# Antibody mutations at the surface of an SRPBCC domain

The starting design is an antibody Fv modelled against an SRPBCC domain-containing protein from Actinomycetes, on a site made mostly of β-strands. All structures and binding outcomes here are computed rather than measured.

Target sequence: MEVAADIKGHADTVWSAIRQALGAGAVGQPVDARGLTGHVERIGASPGPNELLLSLTDPVTGFLGFFAHDKSDGSTMASIQGWLFSDDAPDYIEREQPAWQAWLEGLDTEAAHR

Starting design: VH: QVQLQESGAEVMKPGASVKISCKATGYSITDKGMEWMKQRPGGGLEYIGEIFPKHDFAYYNEKFKGKATFTADTSSNTAYMQLSSLTSEDSAVYYCARVRLGEDYWGQGTTLTVSS VL: DIELTQSPATLSVTPGDSVSLSCRASQSVSLLLHWYQQKSHEPPRLLIKYASILQSGIPSRFSGSGSGTDFTLSINSVETEDFGMYFCGQVSELPLTFGGGTKLEIK

Structure prediction before any mutation:
Amino acid sequence: MEVAADIKGHADTVWSAIRQALGAGAVGQPVDARGLTGHVERIGASPGPNELLLSLTDPVTGFLGFFAHDKSDGSTMASIQGWLFSDDAPDYIEREQPAWQAWLEGLDTEAAHR
Amino acid sequence: QVQLQESGAEVMKPGASVKISCKATGYSITDKGMEWMKQRPGGGLEYIGEIFPKHDFAYYNEKFKGKATFTADTSSNTAYMQLSSLTSEDSAVYYCARVRLGEDYWGQGTTLTVSS
Amino acid sequence: DIELTQSPATLSVTPGDSVSLSCRASQSVSLLLHWYQQKSHEPPRLLIKYASILQSGIPSRFSGSGSGTDFTLSINSVETEDFGMYFCGQVSELPLTFGGGTKLEIK
């Protein structure tokens, strides 16, 4: 699964907004990412890469990665990447990928004002 | 069915530049991007980076910043990698690929030979 | 960058032998490790994804195990078509990185 959006603002700001929206403050912390349950597997350290990796347990198993990269025009390319390997992963992706795209695009509006 | 078709082998002199193409069929490079790999003689694979044409964004492995430049022509569904200031260390097979999310799509490889 | 160290560098066997190839990561990649086979003048071919999941069309004599930093590719009863190069690759973080490879050759 892969979605991406152009978001106004710098990557550090967008990345903080992603972590805040997911409640992803520390490695090992439980999360609920739009109905996916799991734990924070890795958080990129500032000033390091803006990367967040979730380990997923339900309703699908695998990993969900969140990334934010600075673009040359001062905006951010943000992406969500899913390594999903339960039997129902293809059905999940078909159903939920558009909703993840919308979630990421909606974050853009809120991140720009906070 | 995804297929990646690369341009043909190149023989170049030191100091020159070369542009390798990768035409995708079965998906839009606007939607999914394109990864690039280097393989030296003796088998070592190196990830060069990835282009996301829709977002006007490219990720470069630090080792290849200043060496490689990614572009794309979305109307022909073709990605390009330019290698500049060629040296003998650039002699390798270069692949375009899609592998990061568990896919197994590779171009056939472009052999670059840089010799004086 | 995550360094992947493969051992042995070369493995000489007779068809029918069973073998194990090692891949060790410098830091945890969780399950986000793939195994590839590469024959001369060909691109790599995915064998095992996510440490242990057999890719469609790959013979069941291939299997993978491990998580975190220590991974193994096993080939039960090597066939003549299995000779070639084997690489591990991690997809846990950018840049993607690959092991130096293990050459499986006829004894």

Numbering runs sequentially along each chain. Heavy-chain F52, H55 and F57 gather around target M77, while heavy-chain R100 and L101 meet target E2, Q81 and W83. Light-chain L31, L32, Y50 and I53 cover a hydrophobic patch formed by target L53, F63, W83 and F85. Light-chain S92 and E93 engage target R42. Each mutant is compared with the incumbent, the best design so far.

## 1. Heavy-chain position 52

With F to Y at heavy-chain position 52, in CDR-H2, predicted binding stays put. The ring still lies against target M77, and its new hydroxyl hydrogen-bonds to target E2. The salt bridge to E2 passes from heavy-chain R100 to heavy-chain R98. These rearrangements bring no net gain, and F52 stays.

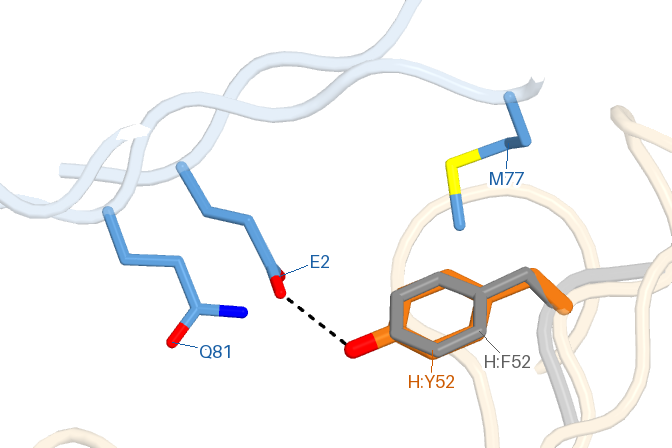
Heavy-chain F to Y at position 52 with target E2, M77 and Q81, showing the old side chain in gray, the new one in orange and the target in blue. Here and below, any dashes link polar atoms that lie close in one sampled model; a bond that most other predictions lack is treated as absent in the text.

## 2. Light-chain positions 31 and 53

This mutant combines L to F at light-chain position 31 with I to T at light-chain position 53, and is predicted to bind much worse. In the incumbent, L31 contacts target F63 and F85, and I53 also rests on F85. The mutant has no reliable modelled placement. A bulkier ring could crowd the patch, or threonine could cover it poorly; the pair leaves this unresolved. Both mutations are dropped.

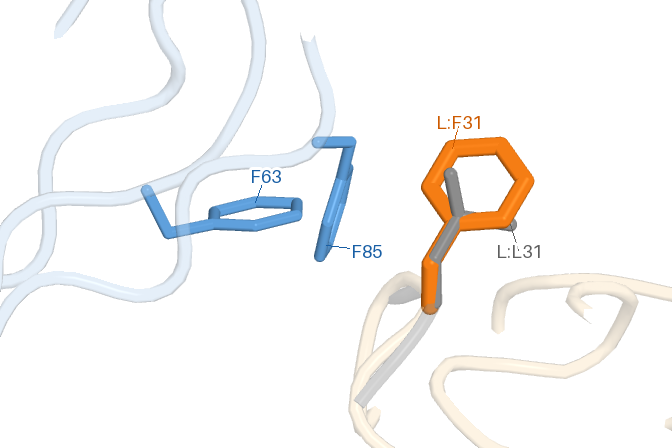
Light-chain L to F at position 31, with target F63 and F85.

## 3. Light-chain position 50

The mutant with Y to F at light-chain position 50, in CDR-L2, is expected to bind about equally well. Phenylalanine meets target W83 and F85 just as tyrosine does, which suggests that the hydroxyl contributes little. The incumbent keeps Y50.

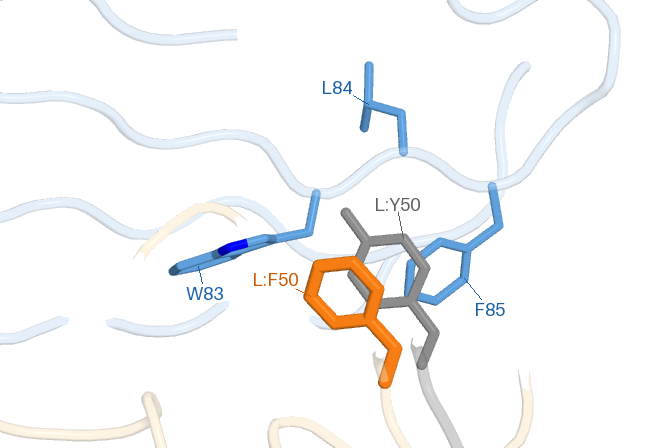
Light-chain Y to F at position 50, with target W83, L84 and F85.

## 4. Heavy-chain position 57 and light-chain position 50

Following F to M at heavy-chain position 57 and Y to N at light-chain position 50, predicted affinity decreases sharply. The original rings sit on separate patches, F57 on target H69 and M77 and Y50 on target W83 and F85. No dependable pose emerges for the mutant. Small, polar asparagine may suit the aromatic patch poorly, and methionine lacks a flat face, but either could be responsible. Neither is kept.

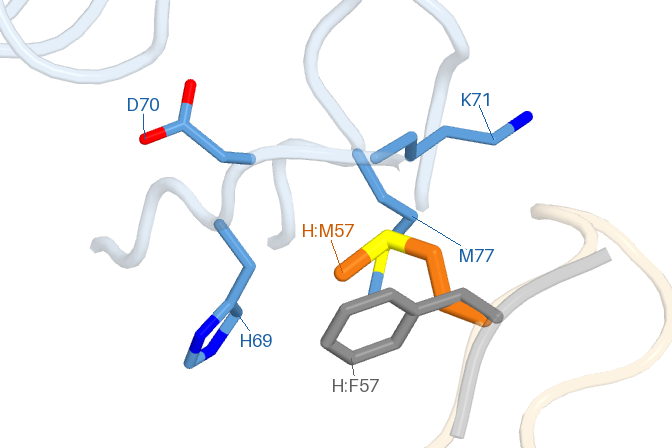
Heavy-chain F to M at position 57, laid onto the earlier design's pose, with target H69, D70, K71 and M77.

## 5. Light-chain position 32

L to V at light-chain position 32, in CDR-L1, is predicted to strongly disfavor complex formation. Leucine reaches target L53, F63 and W83 together, whereas the valine mutant cannot be placed with confidence. Valine is also hydrophobic but is shorter and branches nearer the backbone, so reach and shape probably matter here. L32 stays.

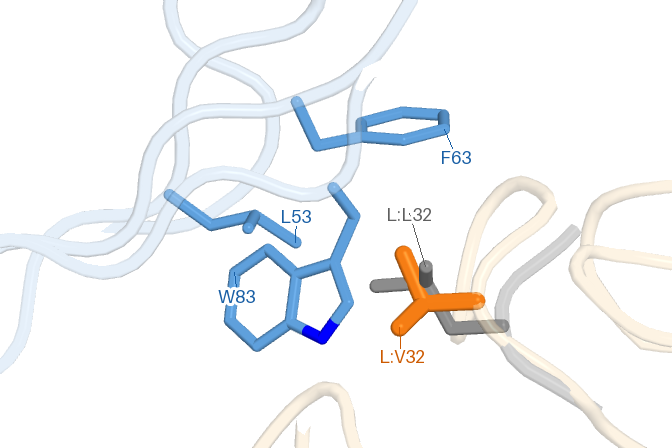
Light-chain L to V at position 32, with target L53, F63 and W83.

## 6. Heavy-chain position 33

With G to R at heavy-chain position 33, in CDR-H1, predicted binding goes up substantially. Glycine makes no lasting contact, whereas arginine lies against target E2, forms a salt bridge with it and hydrogen-bonds to target S79. Heavy-chain R100 gives up its own bridge to E2, and heavy-chain F52 gains contact with target A4. The benefit plausibly comes from filling unused space with a side chain suited to these polar neighbors. This mutant becomes the incumbent.

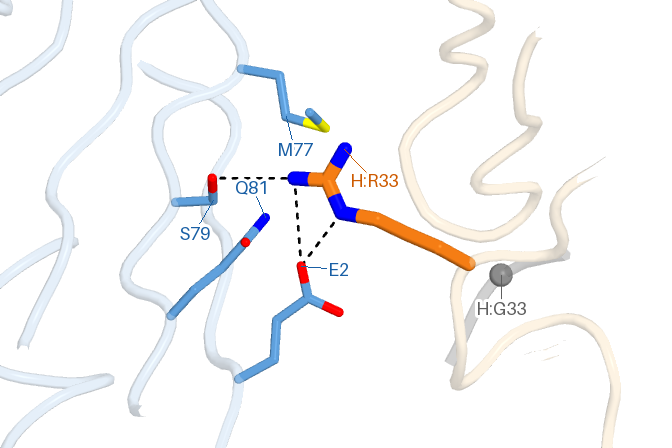
Heavy-chain G to R at position 33, with target E2, M77, S79 and Q81.

## 7. Heavy-chain position 101 and light-chain position 93

Pairing L to V at heavy-chain position 101 with E to S at light-chain position 93 gives a mutant predicted to bind better. In CDR-H3, valine keeps contact with target Q81 and trades W83 for E2. In CDR-L3, glutamate forms a salt bridge with target R42 but also sits near the like-charged target E51; serine gives up the bridge and hydrogen-bonds to E51. Relief of repulsion is a plausible explanation, although neither mutation is tested alone. Both are carried forward.

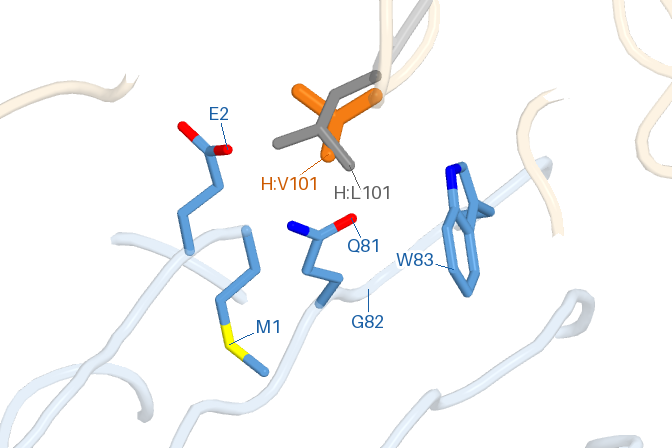
Heavy-chain L to V at position 101, with target M1, E2, Q81, G82 and W83.

## 8. Heavy-chain position 52

On the new incumbent, the mutant with F to Y at heavy-chain position 52 is expected to bind about equally well. Either ring contacts target A4 and M77, and this time the hydroxyl makes no bond to target E2. The shared ring appears to do the work, and F52 remains.

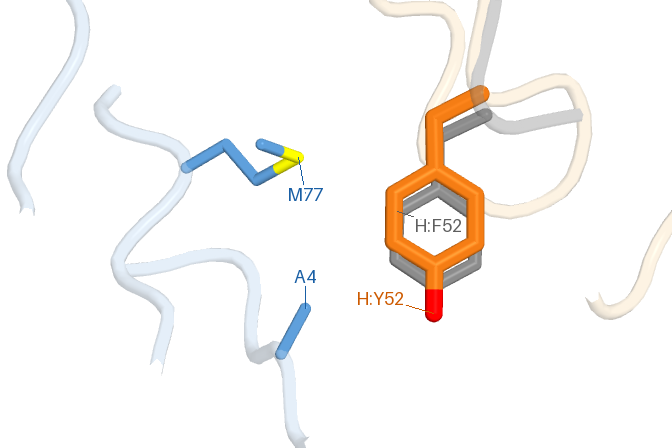
Heavy-chain F to Y at position 52, with target A4 and M77.

## 9. Heavy-chain positions 32 and 100

Following K to R at heavy-chain position 32 and R to W at heavy-chain position 100, predicted affinity decreases. Position 32 only grazes target E2 with either residue. Tryptophan at 100 lies against target F67 and Q81 but lacks arginine's hydrogen bond to Q81 and its backbone hydrogen bond with target W83. Losing these bonds is the likelier cause, though it is not isolated. The incumbent stands.

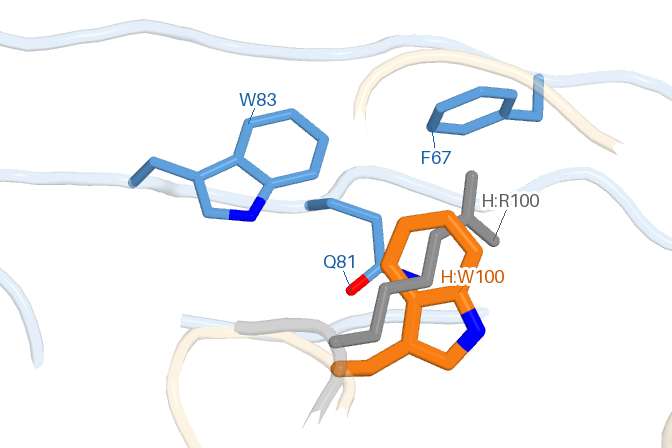
Heavy-chain R to W at position 100, with target F67, Q81 and W83.

## 10. Light-chain positions 50 and 94

Together, Y to I at light-chain position 50 and L to I at light-chain position 94 are predicted to leave complex formation essentially unaffected. I50 still covers target W83 and F85, suggesting that an aliphatic side chain can serve there. Position 94 goes from glancing contacts to resting on target H69, with a backbone hydrogen bond to target E51. With no net benefit, neither mutation is retained.

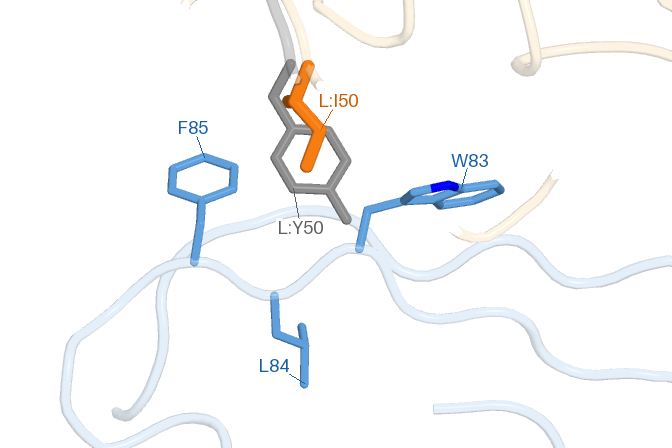
Light-chain Y to I at position 50, with target W83, L84 and F85.

## 11. Heavy-chain position 100 and light-chain position 50

With R to S at heavy-chain position 100 and Y to W at light-chain position 50, predicted binding goes down. Serine preserves the backbone hydrogen bond with target W83 but loses both the packing and the hydrogen bond at target Q81. W50 keeps tyrosine's partners, target W83 and F85. The contacts point toward the loss of arginine, although tryptophan's bulk may contribute. Both mutations are discarded.

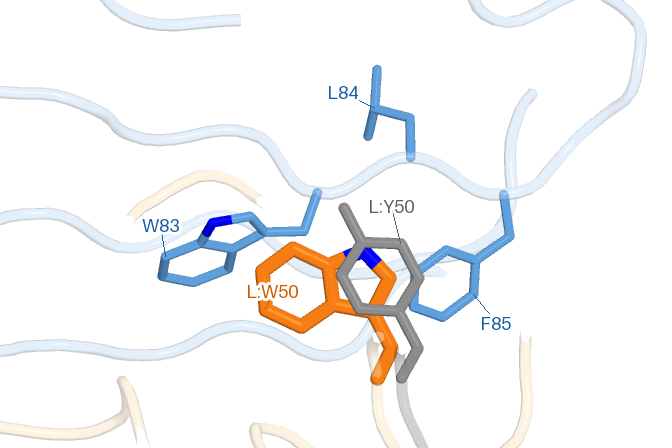
Light-chain Y to W at position 50, with target W83, L84 and F85.

## 12. Heavy-chain position 33 and light-chain position 92

Reverting R to G at heavy-chain position 33, alongside S to A at light-chain position 92, yields a mutant predicted to bind about the same. Glycine loses the bonds to target E2 and S79, and alanine keeps only the backbone hydrogen bond with target R42. Heavy-chain R98 now bridges to E2 and heavy-chain Y59 settles against target H69, which may compensate. The contacts do not fully explain why arginine seems dispensable here after its earlier effect. R33 and S92 stay.

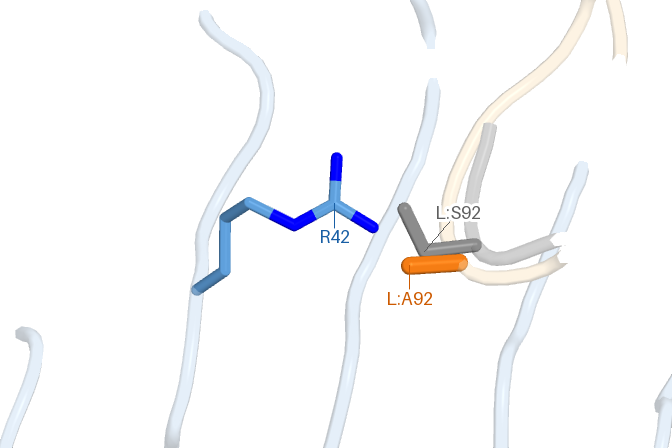
Light-chain S to A at position 92, with target R42.

## 13. Heavy-chain position 59 and light-chain position 91

The mutant with Y to G at heavy-chain position 59 and V to P at light-chain position 91 is expected to bind better. Tyrosine only brushes target H69, so glycine sacrifices little contact. Proline rests against target W83, which valine scarcely reaches. Proline rings often pack well on aromatic faces and can also stiffen a loop, but credit belongs to the pair. This mutant becomes the incumbent.

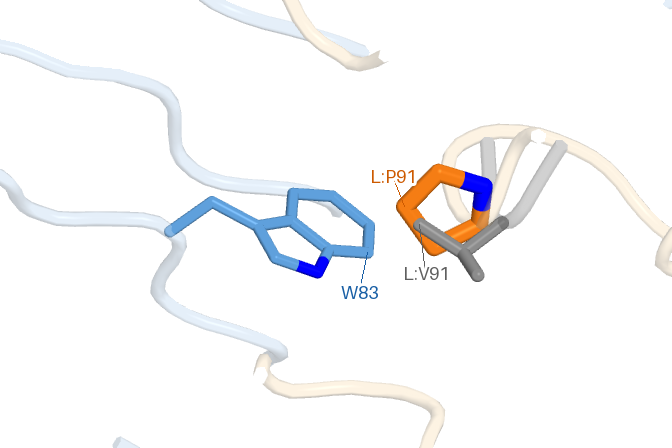
Light-chain V to P at position 91, with target W83.

## 14. Heavy-chain position 33

Following R to Y at heavy-chain position 33, predicted affinity is maintained. Tyrosine still hydrogen-bonds to target S79, lies against target E2 and M77, and makes a backbone hydrogen bond with E2. Heavy-chain R98 supplies the salt bridge to E2, suggesting that the positive charge need not come from position 33. The incumbent keeps R33.

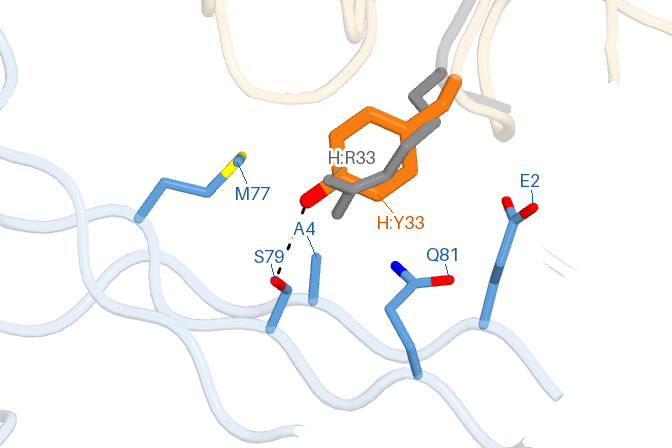
Heavy-chain R to Y at position 33, with target E2, A4, M77, S79 and Q81.

## 15. Light-chain position 50

Y to M at light-chain position 50 is predicted to have little effect on complex formation. Methionine covers target W83 and F85, as phenylalanine and isoleucine do. This supports the inference that the position needs nonpolar surface more than an aromatic ring. Y50 is retained.

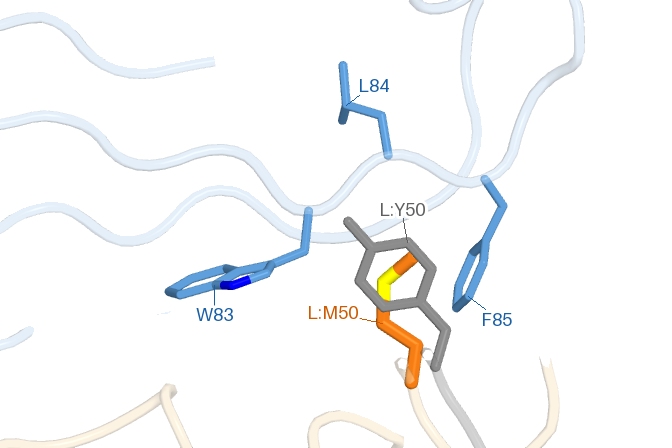
Light-chain Y to M at position 50, with target W83, L84 and F85.

## 16. Heavy-chain position 57 and light-chain position 91

With F to L at heavy-chain position 57 and P to Q at light-chain position 91, predicted binding goes down steeply. Leucine still meets target H69 and M77, but polar glutamine makes only marginal contact with target W83. Heavy-chain R100 gains a hydrogen bond to target Q81 but loses its backbone bond with W83, while heavy-chain R33 and F52 lose packing on target E2 and A4, respectively. These scattered changes suggest a shifted fit that cannot be assigned to one mutation. Neither is kept.

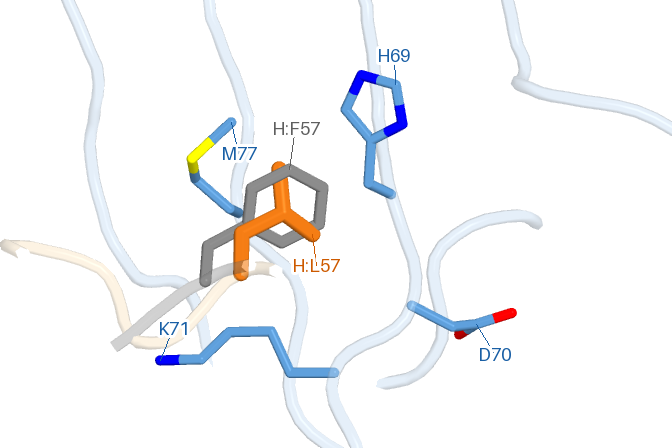
Heavy-chain F to L at position 57, with target H69, D70, K71 and M77.

## The resulting design

The best design overall is mutant 13, which has a confidently modelled interface and is predicted to bind far better than the start. It carries G to R at position 33, Y to G at 59 and L to V at 101 in the heavy chain, plus V to P at 91 and E to S at 93 in the light chain.

Final design: VH: QVQLQESGAEVMKPGASVKISCKATGYSITDKRMEWMKQRPGGGLEYIGEIFPKHDFAGYNEKFKGKATFTADTSSNTAYMQLSSLTSEDSAVYYCARVRVGEDYWGQGTTLTVSS VL: DIELTQSPATLSVTPGDSVSLSCRASQSVSLLLHWYQQKSHEPPRLLIKYASILQSGIPSRFSGSGSGTDFTLSINSVETEDFGMYFCGQPSSLPLTFGGGTKLEIK

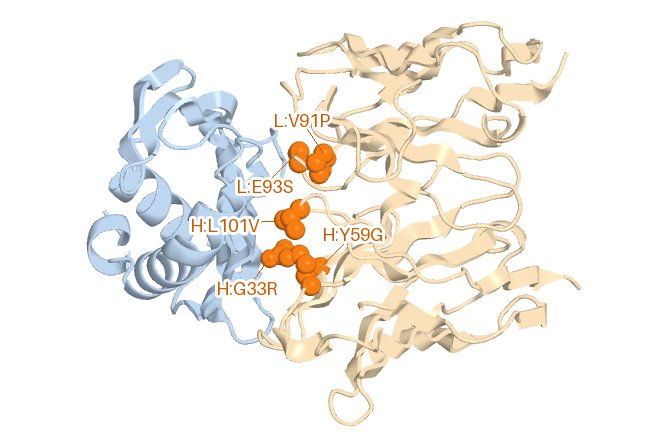
The whole final complex, with the target in pale blue, the binder in pale orange and side chains that differ from the start as orange spheres.

## What the target wants from a binder

The predictions favor close nonpolar coverage of target L53, F63, W83 and F85. Light-chain L32 is the clearest requirement, supported by L31, I53 and P91. Light-chain position 50 accepts Y, F, M and, in a paired mutant, I.

Around target M77, the favored designs keep aromatic rings at heavy-chain positions 52 and 57, with heavy-chain H55 hydrogen-bonding to target D6 and never varied. Target E2 and S79 suit a large hydrogen-bonding residue, R or Y, at heavy-chain position 33, although glycine is tolerated in one background where heavy-chain R98 pairs with E2. Arginine is favored at heavy-chain position 100, and neutral serine at light-chain position 93 appears to suit target E51.

The predictions argue most directly against shortening light-chain L32. From paired mutants, and so less certainly, they also discourage replacing heavy-chain F57 or R100, enlarging light-chain L31, putting polar residues at light-chain positions 50, 53 or 91, and placing a negative charge beside target E51.